# Shaping a minibinder's interface with a DUF2797 protein

The target, a DUF2797 domain-containing protein from Bacillota: MRCPNCNGKDIGKIGIRQYYCWTCFVEMTVENNTLLLHQVEADGSLSSLNDLFNEEERRLYGNS

The starting minibinder, 89 residues long: SLKSELEALLERLKELRRRAVRAAEEGDEEALERIGRELISLIEEVGRKAGIDSEKKEEFIRSRGFESASIMRILLQAMRELRKVIQSQ

Folding the sequences together gives this model.
Amino acid sequence: MRCPNCNGKDIGKIGIRQYYCWTCFVEMTVENNTLLLHQVEADGSLSSLNDLFNEEERRLYGNS
Amino acid sequence: SLKSELEALLERLKELRRRAVRAAEEGDEEALERIGRELISLIEEVGRKAGIDSEKKEEFIRSRGFESASIMRILLQAMRELRKVIQSQ
């Protein structure tokens, strides 16, 4: 798995379907073949990043 | 309209991120420096049109020597901030 923001491999598993990029601090949740992306705001709330990436950028297996 | 201009700037940031990701994967340091300079110009335009601070982002990129991780983090921050302004229009 690679981070959809930085394409880095420094990914940690933090839950059953949850992963984290240690380079750019993006949280990833796997839903079917798609990554749902979030990041923690300064106030501790989660902000969705999904609209900042296209469908291909959030796809686990590329062409599907 | 201002909203559509800001949306165009957001799309330019997304494109720049994709170019930066490719350059980083290829280890192309010259491309990363060019992309970082383009990013600086772009966030200055974002600052003028959206009222968002650009100076600290520019200092961060330069102080880190245009490393790819720094570019990607600033890109994401700029996109998040610009999105908030667009949503308030």

The binder's helix 1 faces target loop residues Asn5, Cys6, Asn7 and Phe53, along with helical Asp51, Leu52 and Glu57. Its helix 4 shares part of that surface and extends to target Phe25, Gln39, Glu41 and the stretch from Ser47 to Leu49.

Every structure and binding outcome here comes from computation rather than experiment. Each mutant is built on and compared with the template, the best design so far.

## The edges of the site

The first mutation is Arg73→Gln in helix 4, where arginine rests against target Cys24 and Phe25. Predicted binding is enhanced, and this mutant becomes the template. Glutamine hydrogen-bonds to the backbone of target Thr23, which may suit this spot better than a charge without a partner.

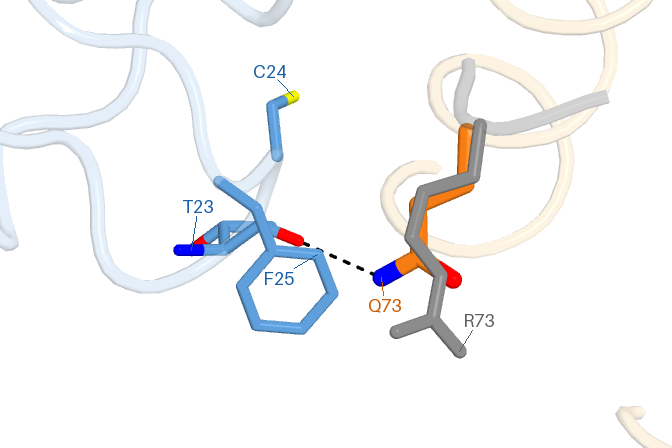
Arg73→Gln beside target Thr23, Cys24 and Phe25, with the old side chain gray, the new one orange and target residues blue. Only one of the repeated predictions is pictured each time, with dashes for its possible hydrogen bonds; the description keeps to bonds found in a majority of the models.

Arg18→Asn replaces a helix 1 residue that forms a salt bridge with target Glu57. The result is a predicted loss of affinity. The mutant's placement is uncertain, but short, neutral asparagine cannot supply that charge pairing.

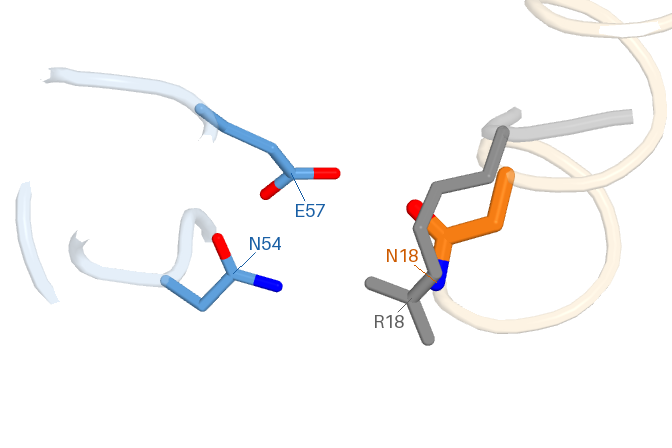
Arg18→Asn near target Asn54 and Glu57.

## Around target Leu52

Arg17→Thr alters a helix 1 residue that lies against target Asn5 and Phe53, hydrogen-bonds to the Leu52 backbone and pairs with Glu57. Calculations indicate that it strongly disfavors complex formation. No reliable binding mode emerges; threonine is probably too short to span these partners.

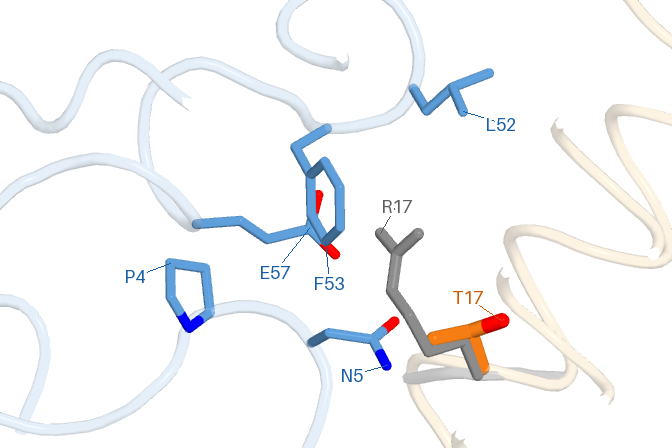
Arg17→Thr, laid onto the template's pose, near target Asn5, Leu52, Phe53 and Glu57.

Arg18→Asp and Met79→Leu together modify the binder where it meets target Glu57 and Leu52, respectively. Predicted affinity falls sharply, and the complex is poorly defined. Aspartate may repel target Glu57, though its effect cannot be separated from leucine's.

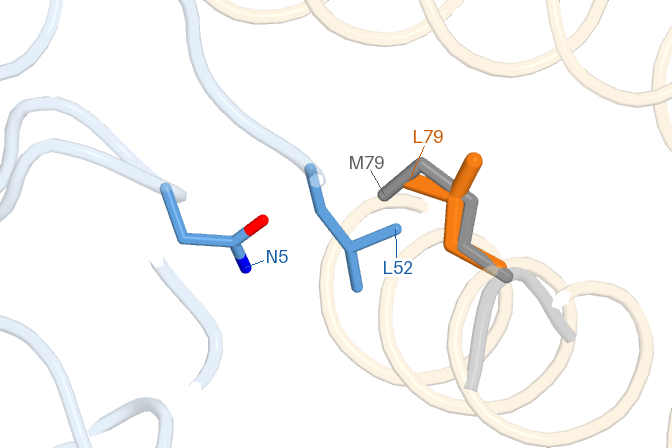
Met79→Leu, laid onto the template's pose, near target Asn5 and Leu52.

Here Arg83→Tyr is examined. This helix 4 arginine hydrogen-bonds to target Ser47 and the Ser48 backbone, leans on Asp51 and Leu52, and forms a salt bridge with Asp51. Predicted binding is greatly diminished. Tyrosine's contacts are unclear, but a rigid, neutral ring seems ill suited to that polar network.

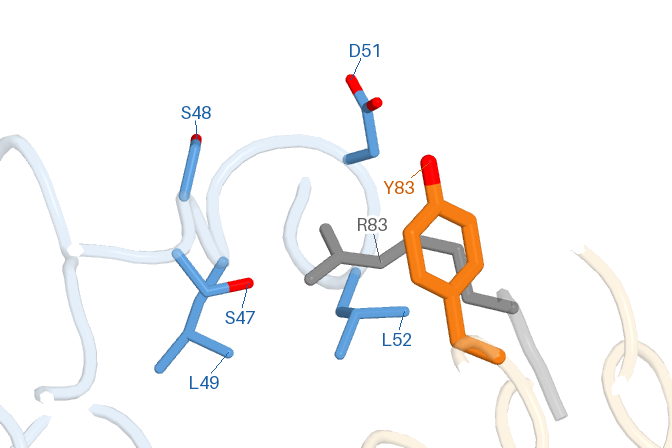
Arg83→Tyr near target Ser47, Ser48, Asp51 and Leu52.

## The target's Asn5 loop and the Asp51 region

Val21→Ser changes a helix 1 residue touching target Asn7. It brings a large predicted gain in affinity and is carried forward. Ser21 hydrogen-bonds to target Asn7 and the Asn5 backbone, suggesting that this loop prefers a polar neighbor. Binder Arg17 also gains hydrogen bonds to target Asn5 while releasing the Leu52 backbone, and binder Arg18 loses its salt bridge.

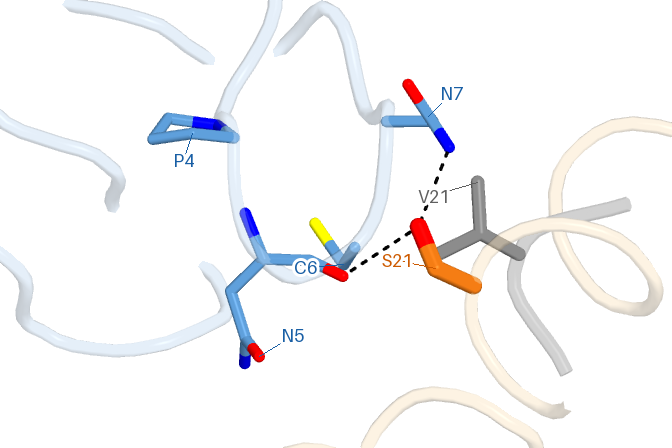
Val21→Ser beside target Pro4, Asn5, Cys6 and Asn7.

Leu76→Tyr enlarges a helix 4 residue nestled against target Asn5 and Phe53. In the calculations, it heavily disfavors the complex. The mutant has no dependable placement, perhaps because the ring crowds the interface.

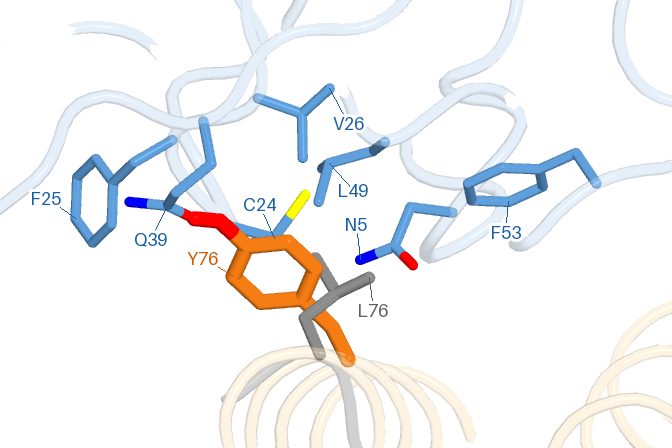
Leu76→Tyr near target Asn5, Val26, Leu49 and Phe53.

With Arg83→His, the binder gives up the arginine that engages target Ser47, Ser48, Asp51 and Leu52. Its modelled affinity drops steeply. The new geometry is unresolved, but histidine, like tyrosine, lacks arginine's flexible reach and steady positive charge, which may explain both results.

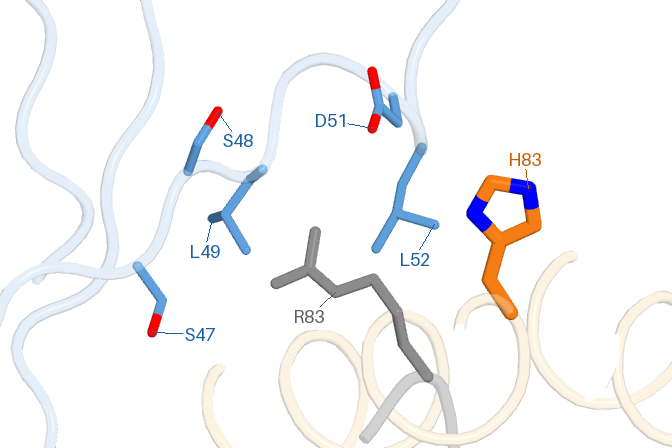
Arg83→His near target Ser47, Ser48, Asp51 and Leu52.

Next comes Leu76→Phe, at the leucine contacting target Asn5 and Phe53. Predicted binding is much weakened, with no clear docking arrangement. Since phenylalanine lacks tyrosine's hydroxyl, aromatic bulk is the likely shared problem.

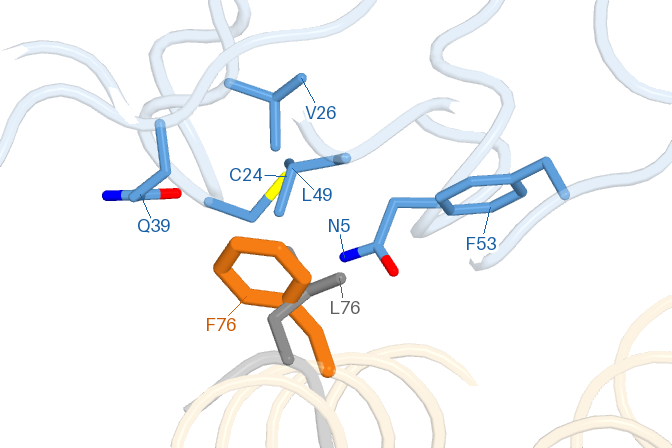
Leu76→Phe near target Asn5, Val26, Leu49 and Phe53.

Lys14→Ile replaces a helix 1 lysine that hydrogen-bonds to the backbone of target Asp51 and lies along Leu52. A large loss of affinity is predicted. Isoleucine keeps the Leu52 contact but loses the hydrogen bond, and binder Arg17 loses its bonds to target Asn5. Nonpolar contact alone appears insufficient here.

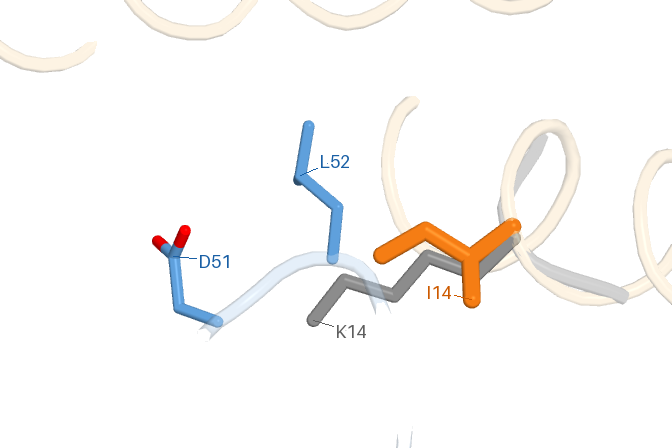
Lys14→Ile beside target Asp51 and Leu52.

Arg17→Ile is combined with Leu76→Tyr. Both original residues touch target Asn5 and Phe53, and the arginine also bonds to Pro4, Asn5 and Glu57. Calculations indicate that the pair strongly disfavors binding. Its contacts cannot be assigned; Leu76→Tyr is damaging alone, so isoleucine's share is unknown.

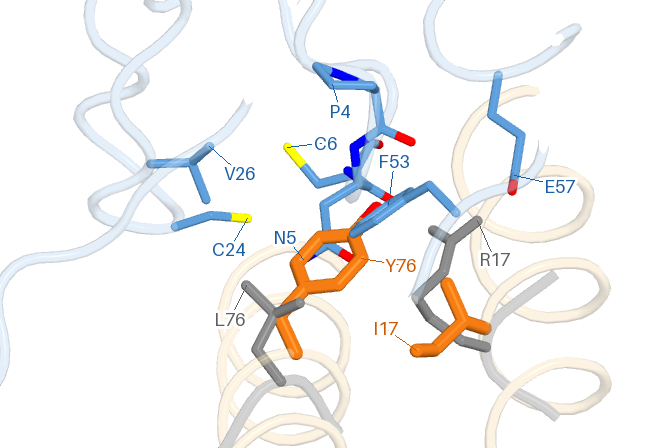
Leu76→Tyr and Arg17→Ile, laid onto the template's pose, near target Pro4, Asn5, Phe53 and Glu57.

## Across both binding helices

Ala24→Val and Arg80→Lys modify the binder together. The alanine only grazes target Cys6, while the arginine hydrogen-bonds to target Gln39, pairs with Glu41 and rests on Leu49. Predicted affinity rises, and both mutations enter the template.

Lysine preserves arginine's contacts, and valine remains peripheral. Binder Leu76 gains contact with target Leu49, while binder Arg17 and Ser21 lose some hydrogen bonding to target Asn5. These shifts do not clearly explain the gain, and neither mutation can be credited alone.

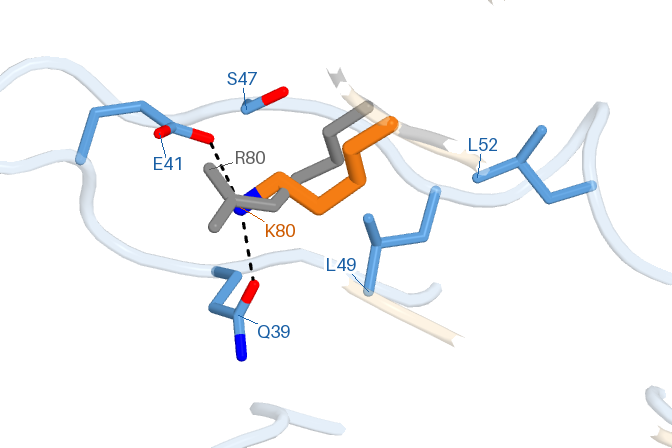
Arg80→Lys near target Gln39, Glu41 and Leu49.

Arg17→Leu is examined on this template, where arginine bonds to the target's Pro4 and Asn5 backbones, contacts Phe53 and pairs with Glu57. Predicted binding is greatly reduced. The mutant finds no convincing orientation, plausibly because leucine offers neither charge nor side-chain hydrogen bonds.

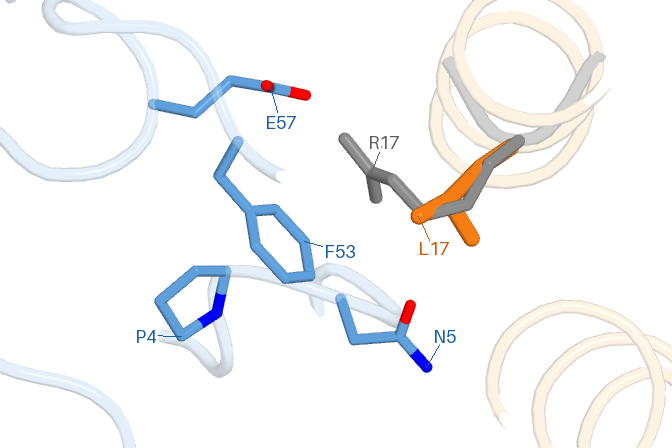
Arg17→Leu, laid onto the template's pose, near target Pro4, Asn5, Phe53 and Glu57.

Arg17→Lys presents a different positive group to those same partners. The prediction is a loss of affinity, though a milder one than with leucine. Lysine retains the packing, the salt bridge and the bond to target Pro4, but not the bond to the Asn5 backbone. Charge seems to do part of the job, with arginine's branched tip adding hydrogen bonding.

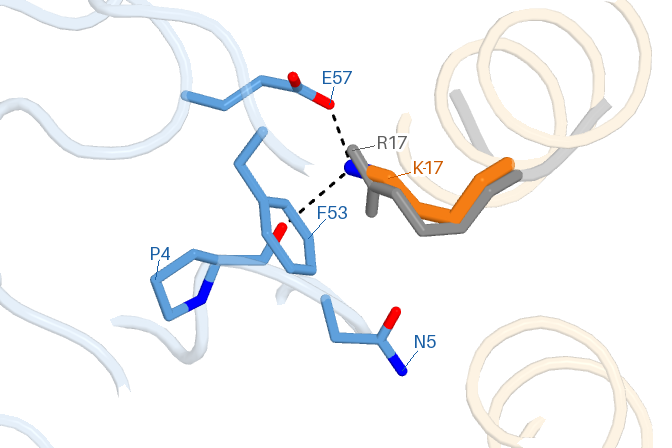
Arg17→Lys near target Pro4, Asn5, Phe53 and Glu57.

Leu10→Val shortens a helix 1 residue that just brushes target Leu52. It is calculated to disfavor complex formation. Valine makes no persistent target contact, and binder Arg17 switches from the target's Pro4 and Asn5 backbones to that of Leu52, so the effect may be indirect.

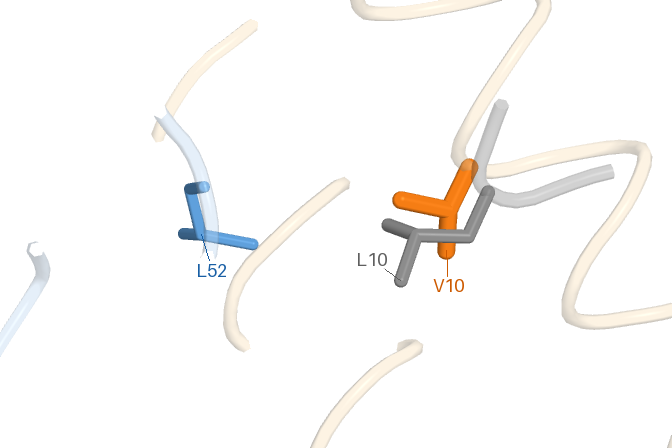
Leu10→Val beside target Leu52.

Through Arg17→Met, a flexible, neutral chain replaces the arginine linking target Pro4, Asn5, Phe53 and Glu57. Expected affinity falls a long way. No trustworthy pose results, and length without charge or hydrogen-bond donors appears inadequate.

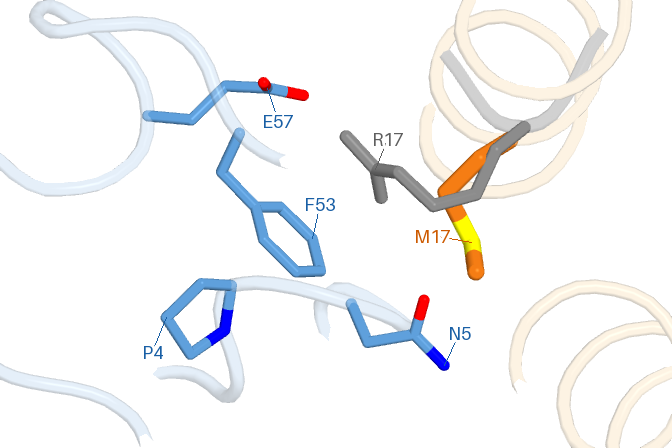
Arg17→Met, laid onto the template's pose, near target Pro4, Asn5, Phe53 and Glu57.

## The middle of binder helix 1

Consider Ser21→Gln, where the template's serine now only skims target Asn5, Cys6 and Asn7. Predicted binding is enhanced, and the mutation is kept. Glutamine hydrogen-bonds to the target's Pro4 and Asn5 backbones and lies against Asn7, probably helped by its longer reach. Binder Arg17 trades those backbones for that of target Leu52, and binder Lys14 loses its bond to target Asp51.

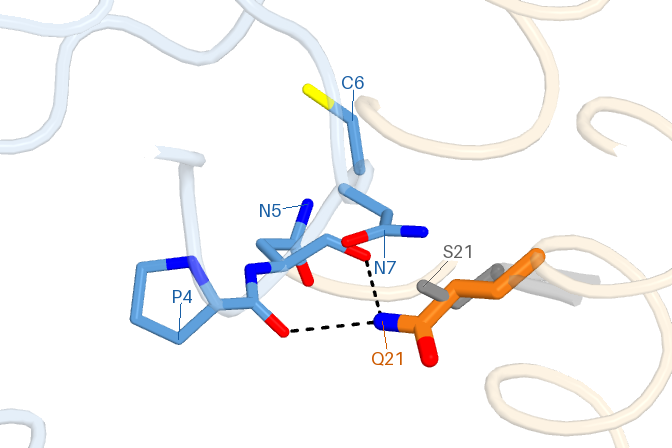
Ser21→Gln beside target Pro4, Asn5, Cys6 and Asn7.

Arg17→Trp with Arg18→Lys replaces arginines that both pair with target Glu57, the former also contacting Asn5, Leu52 and Phe53. The mutant shows a large predicted loss of affinity and cannot be placed reliably. Other mutants at position 17 make tryptophan the likelier cause, but neither mutation is tested alone.

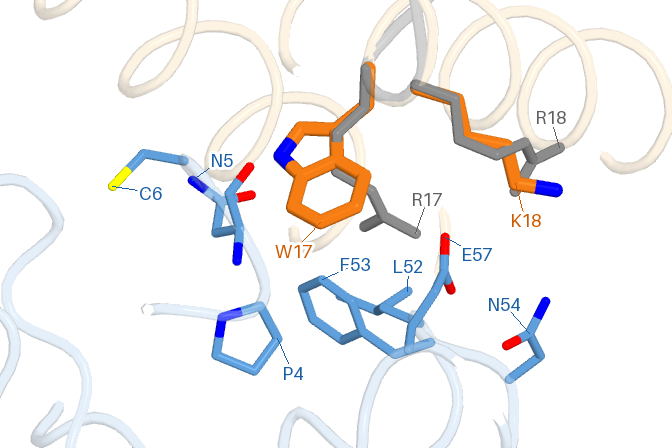
Arg17→Trp and Arg18→Lys, laid onto the template's pose, near target Asn5, Leu52, Phe53 and Glu57.

## The whole interface

The best design carries Ser21→Gln (originally valine), Ala24→Val, Arg73→Gln and Arg80→Lys, and is predicted to bind far better than the start.

Its sequence: SLKSELEALLERLKELRRRAQRAVEEGDEEALERIGRELISLIEEVGRKAGIDSEKKEEFIRSRGFESASIMQILLQAMKELRKVIQSQ

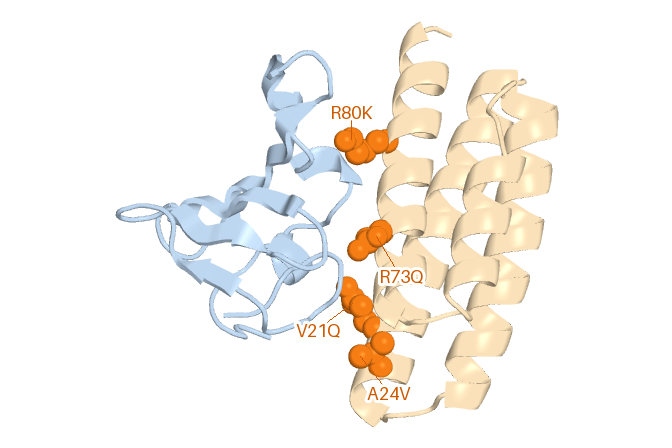
The final complex, with the target pale blue, the binder pale orange and side chains that differ from the start as orange spheres.

The predictions favor positive side chains facing the target's acidic residues: binder Arg17 and Arg18 at target Glu57, binder Arg83 at target Asp51, and lysine or arginine at position 80 opposite target Glu41. Arginine outperforms every replacement tried at 17 and 83, probably because it also bonds to the target's backbone. Neutral polar residues are favored at binder positions 21 and 73, where glutamines reach the backbone of target loops.

Binder Lys14 and Met79 cover target Leu52, while binder Leu76 fits against target Asn5 and Leu49. The predictions argue against aromatic rings at binder positions 76 and 83, against removing the positive side chains at 14, 17 or 18, and against shortening Leu10.